# Side-chain swaps in a nanobody designed against a family 2 glycosyltransferase

The target is a glycosyltransferase family 2 protein from Microcoleaceae.

Target sequence: MPTISVIIPAYNAQKTIQETINSVLNQTFSDFELIVINDGSQDSTLEIVSSISDRRMRVYSYPNAGPQKSRNRGIAQATGEYVSFLDADDLWRADKLEAQLQALQGNSQAAVAYSWTDYINESGQYFGYPCCPGAGG

Starting nanobody, numbered sequentially along the chain: QVQLQESGGGLVQAGGSLRLSCAASAALSRFLAMGWYRQAPGKERAAAAAADIDGNTDAADSVKGRFTISRDNAKNTVYLQMNSLKPEDTAVYYCAALGMGPILQRYWGQGTQVTVSS

Nothing here is measured in a lab: every structure and outcome is a computed prediction.

## The three CDR loops

The L32I+I103L mutant is predicted to be beneficial and becomes the best design so far. In CDR3, L103 keeps the old contacts with target I4, Y82 and Q100 but meets target L101 in place of L104. In CDR1, I32 reaches target F127, whereas L32 has no stable partner. Either hydrophobic adjustment could account for the gain.

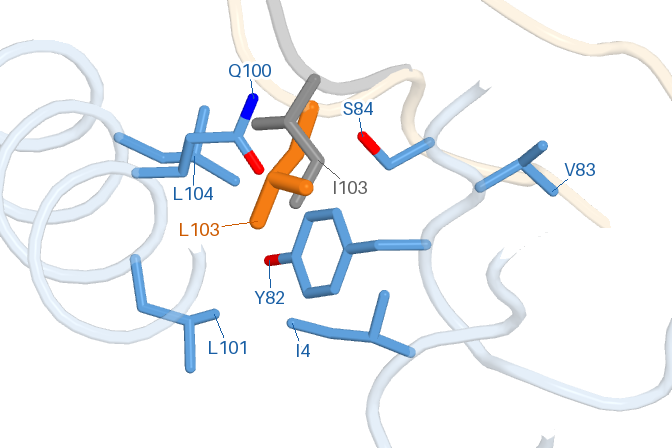
I103L among target I4, Y82, Q100, L101 and L104, with the old binder overlaid on the new pose, the old side chain gray, the new one orange and target residues blue. Only one of the repeated predictions is pictured each time, with dashes for its possible hydrogen bonds; a bond that most other predictions lack is treated as absent in the text.

If the binder takes on D58E, its predicted engagement with the target is impaired. In CDR2, D58 only grazes target K69, while the longer glutamate forms a salt bridge with it and lies against N72 on the same helix. These added contacts do not explain the decline.

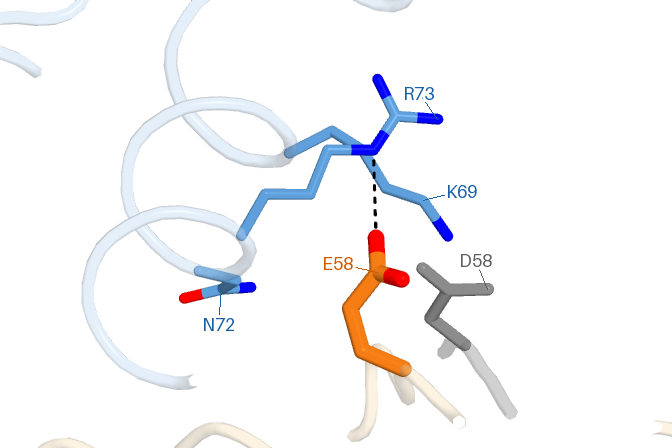
D58E beside target K69, N72 and R73.

With N56G+Q105K in place, the binder is expected to bind worse than the best design so far. Glycine removes a faint CDR2 contact with target Q68 and N72. In CDR3, K105 stays against target Y82 and adds a salt bridge to E81. The pose moves, and binder P102 loses its backbone hydrogen bond to target Q100. This mutant cannot separate the effects of the two swaps.

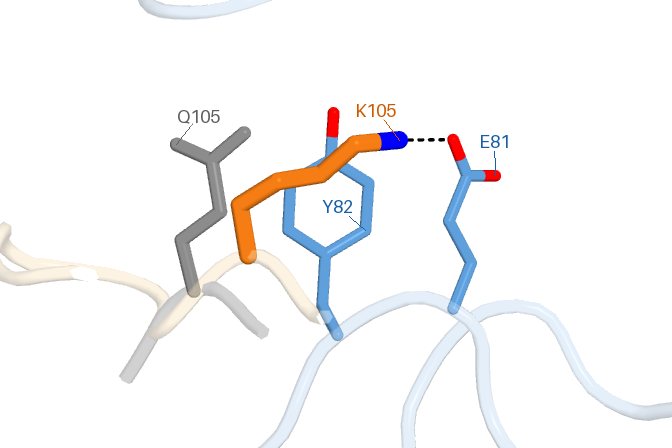
Q105K beside target E81 and Y82.

The R106I mutant's affinity is estimated to be higher than that of the best design so far, and the swap is carried forward. In CDR3, the arginine hydrogen-bonds to the backbone of target I75 and A78. Isoleucine gives up those bonds, keeps the backbone pairing with target E81 and rests on V83. The binder also resettles: its framework Y37 trades a hydrogen bond for packing against target I75, and its R45 bonds to the backbone of target A76. A compact hydrophobic residue appears to permit a more favorable seating.

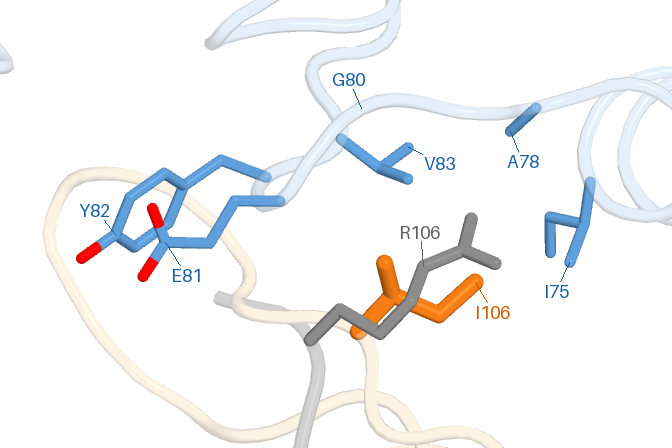
R106I among target I75, A78, E81 and V83.

## CDR3 along the target's strand

The M100Y+L104Y mutant is modelled as strongly detrimental. Binder M100 only brushes target W116, and tyrosine there finds no lasting contact. Binder Y104 retains the backbone pairing with target V83 and lies against V83 and F85, but lacks leucine's contact with Y119. The new framework contacts of binder Y37 and R45 with target I75 and A76 also disappear. Either bulky ring might disturb the seating.

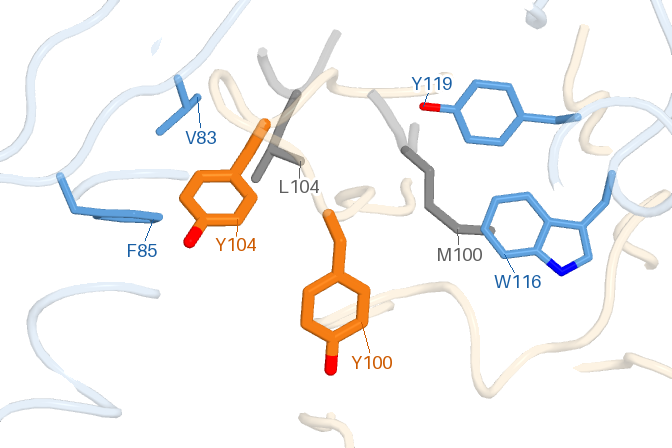
L104Y and M100Y near target V83, F85, W116 and Y119.

Should the binder take on L104A, its predicted engagement is greatly impaired. The backbone still pairs with target V83, but alanine reaches neither F85 nor Y119. The pose changes, and the same two framework contacts are lost. Backbone pairing alone seems insufficient without a side chain that covers this hydrophobic surface.

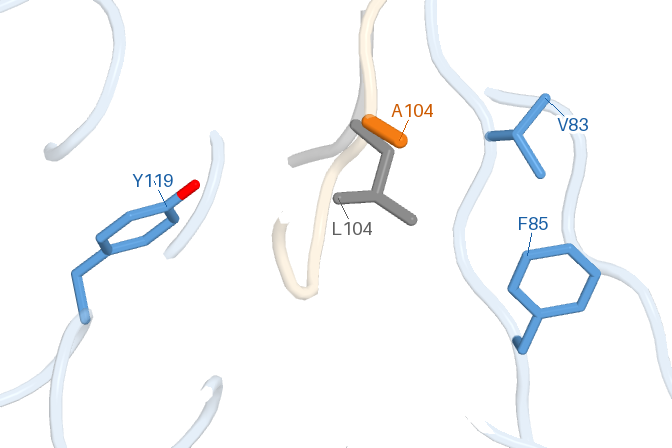
L104A near target V83, F85 and Y119.

With L103N+Q105Y in place, the binder is expected to bind far worse, and no reliable complex is predicted. Before the swaps, binder L103 sits among target I4, Y82, Q100, L101 and L104, and binder Q105 rests on Y82. A polar asparagine is probably ill suited to that largely hydrophobic pocket, but the tyrosine could also be responsible.

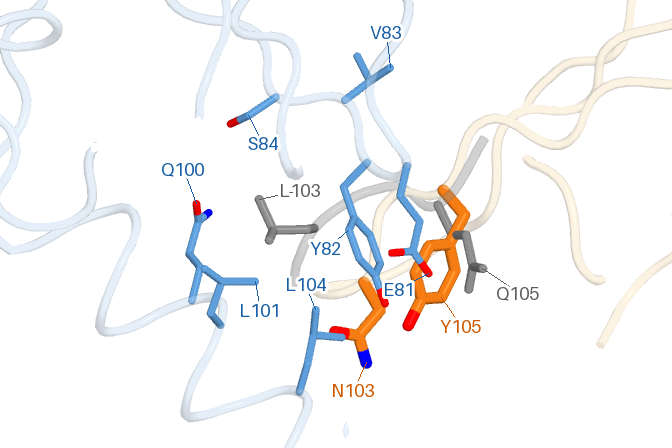
L103N and Q105Y overlaid on the earlier design's pose, near target E81, Y82, Q100, L101 and L104.

The P102Y mutant's estimated affinity is lower than that of the best design so far. Tyrosine preserves the backbone hydrogen bond to target Q100 and the packing on target A103 and L104, while exchanging Y114 for Y119. Binder I32 loses its own contact with Y119, and binder D52 leaves target F127. The larger ring may displace other contacts, or the loop may miss proline's rigidity.

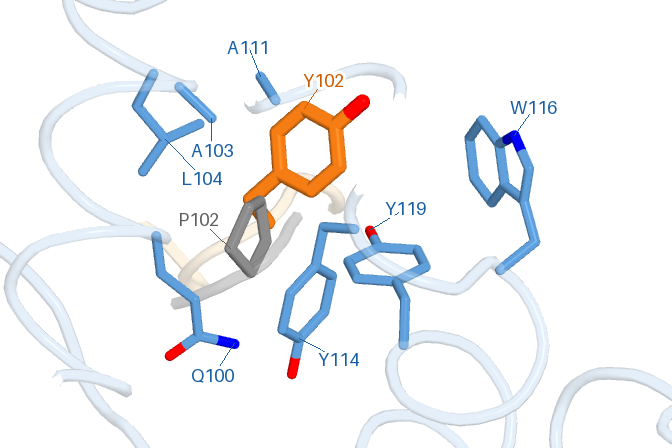
P102Y among target Q100, A103, L104, Y114 and Y119.

The M100T+P102M mutant is predicted to be detrimental. Binder T100 lacks even methionine's marginal contact with target W116. Binder M102 keeps the backbone bond to target Q100 and packs against Q100, A103 and A111, but no longer against target L104 or Y114. A second decline without proline is consistent with a role in shaping the loop, although the threonine may contribute.

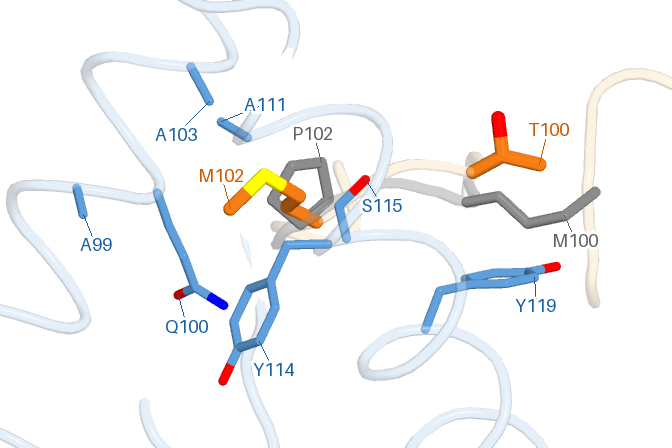
P102M and M100T near target Q100, A103, A111 and Y114.

If the binder takes on I106M, its modelled engagement is severely impaired. Methionine maintains the backbone pairing with target E81 but loses the packing on V83. The framework slips back toward its earlier arrangement, with binder Y37 again hydrogen-bonded to target I75 and binder A47 against target A76. Hydrophobicity alone is apparently not enough, and isoleucine's short, branched shape may be what holds the newer pose.

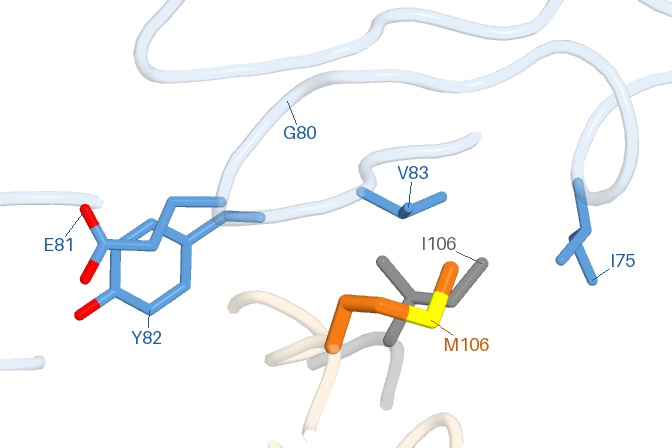
I106M near target I75, E81 and V83.

## CDR2 at the helix and CDR1 at the aromatic patch

With D58E in place, now on the design carrying I106, the binder is expected to bind far worse. In this pose, D58 lies against target Q68 and K69 and forms a salt bridge with K69. Glutamate still touches K69 but loses the bridge and the Q68 contact, hydrogen-bonding to N72 instead. Since glutamate also fares worse when it does form the bridge, its extra length may be a more general problem than that one lost bond.

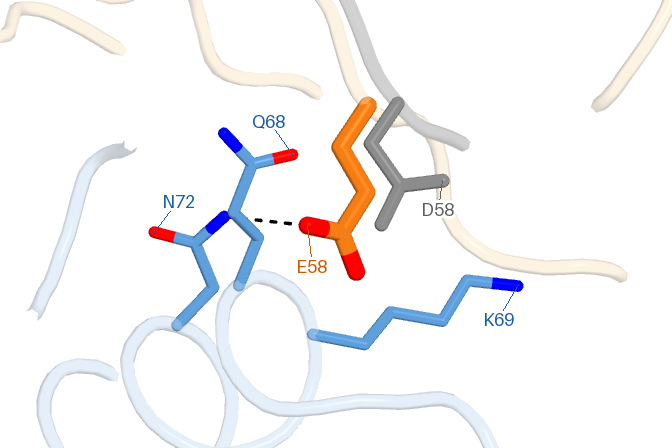
D58E beside target Q68, K69 and N72.

The I32H mutant's affinity is estimated to be far below that of the best design so far, and its pose cannot be placed with confidence. Binder I32 lies against target W116 and Y119. A rigid, polar imidazole may suit this aromatic patch poorly, but there are no dependable new contacts to test that idea.

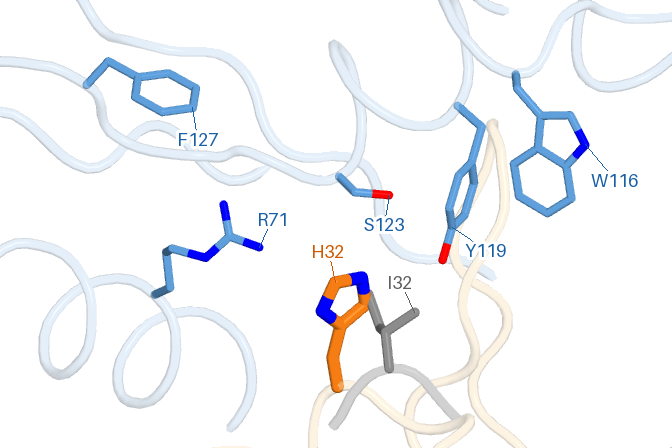
I32H near target W116, Y119 and F127.

## The CDR3 strand and its neighboring loops

The L104W mutant is computed to be strongly detrimental. Tryptophan keeps the backbone pairing with target V83 and the contacts with F85 and Y119, and it adds packing on V83. The contacts therefore do not account for the result, although the indole may be too large to sit comfortably.

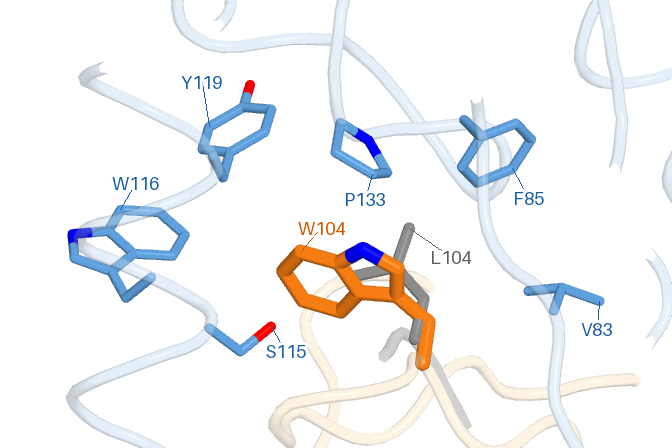
L104W among target V83, F85, W116 and Y119.

If the binder takes on Q105Y alone, its predicted engagement is greatly impaired. Tyrosine stays on target Y82 and extends to E81, while binder D52 loses target F127. A bulky, neutral ring may be a poor partner for the acidic E81. This swap is harmful by itself, so the earlier L103N+Q105Y result cannot be assigned to the asparagine.

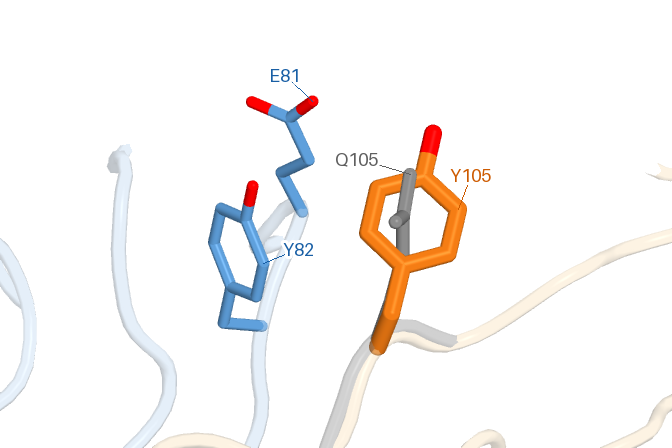
Q105Y beside target E81 and Y82.

With Q105K alone in place, the binder is expected to bind better, and this mutant becomes the best design so far. Lysine keeps glutamine's packing on target Y82 and adds a salt bridge to E81, so charge complementarity is the likely benefit. The earlier decline with N56G+Q105K may reflect the glycine or the different background, which still carried R106.

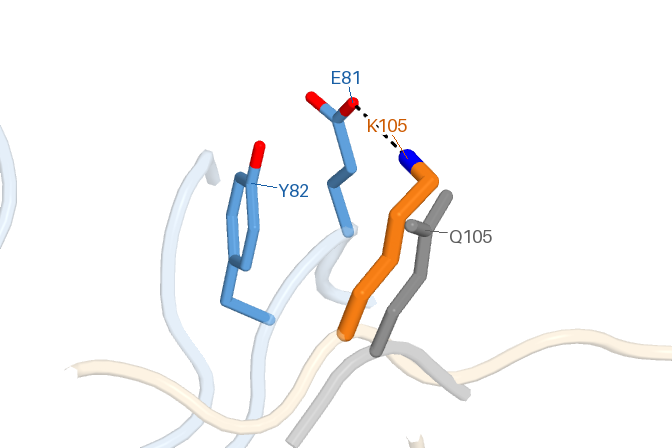
Q105K next to target E81 and Y82.

The I53T+D58E mutant's estimated affinity is lower than that of the best design so far. Binder position 53, in CDR2, makes no consistent target contact with either side chain. E58 again replaces the salt bridge to target K69 with a hydrogen bond to N72. The result agrees with both single D58E mutants, although an effect of the threonine cannot be excluded.

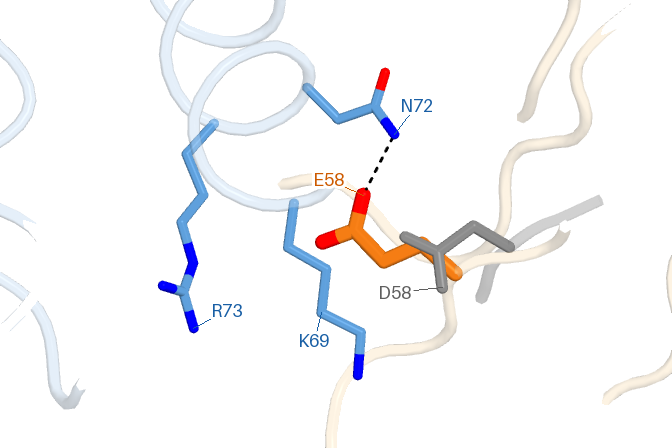
D58E next to target K69, N72 and R73.

The I32M+L104H mutant is predicted to be beneficial, and both swaps are kept. Binder M32 gives up isoleucine's contacts with target Y119 and F127. Binder H104 preserves the backbone pairing with target V83 and packs against both V83 and F85. As the pose adjusts, binder L98 gains target I75, while binder P102 loses its backbone bond to target Q100. Histidine's modest ring may fit where larger ones do not, but neither swap is tested alone.

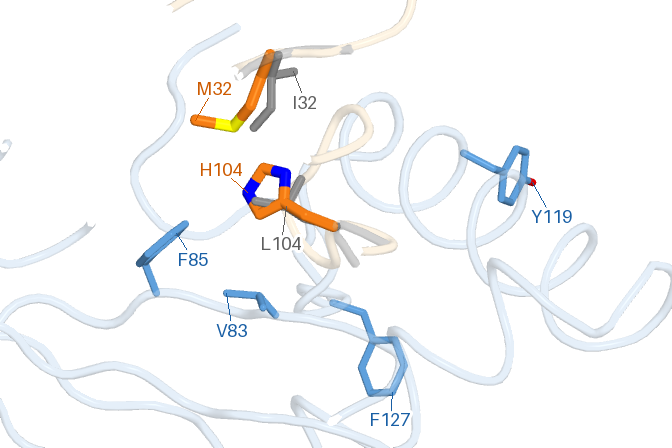
L104H and I32M near target V83, F85, Y119 and F127.

## What the predictions favor at this interface

The best design overall carries L32M+I103L+L104H+Q105K+R106I relative to the start. It is predicted to bind far better than the starting nanobody, with a confidently modelled interface.

Its sequence: QVQLQESGGGLVQAGGSLRLSCAASAALSRFMAMGWYRQAPGKERAAAAAADIDGNTDAADSVKGRFTISRDNAKNTVYLQMNSLKPEDTAVYYCAALGMGPLHKIYWGQGTQVTVSS

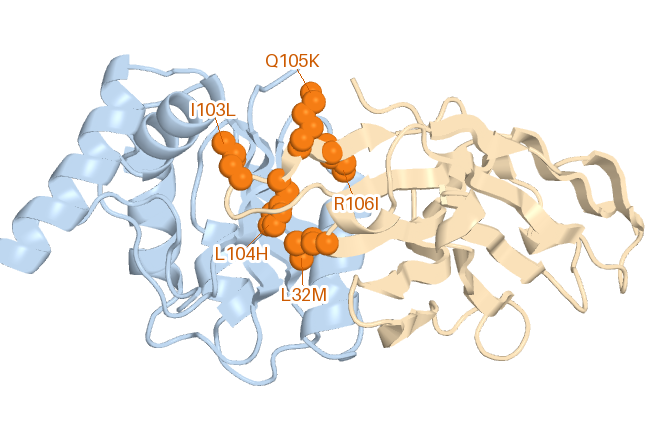
The whole final complex, with the target pale blue, the binder pale orange and side chains that differ from the start as orange spheres.

The predictions favor a CDR3 that runs alongside target E81 to F85, with the backbones of binder positions 104 and 106 paired to target V83 and E81. Side chains appear to decide how well that pairing works. Position 103 holds an aliphatic residue in the pocket of target I4, Y82, Q100, L101 and L104. Position 104 favors a medium-sized side chain over target F85, either leucine or, in combination with M32, histidine. Position 105 favors lysine opposite target E81, and position 106 favors isoleucine against target V83.

Around this core, the favored design keeps proline at binder position 102 and the short aspartate at 58, which forms a salt bridge with target K69. Binder L98 and framework Y37 and W108 cover target I75, while binder R45 hydrogen-bonds to the backbone of target A76 and A78. A direct contact from binder position 32 appears dispensable.

The predictions argue against histidine at binder position 32, glutamate at 58, tyrosine at 102 or 105, alanine or tryptophan at 104, and methionine or a return to arginine at 106. Several of these add contacts and still fare worse, so this target appears to favor side chains of the right size, shape and charge over those that simply touch more of it.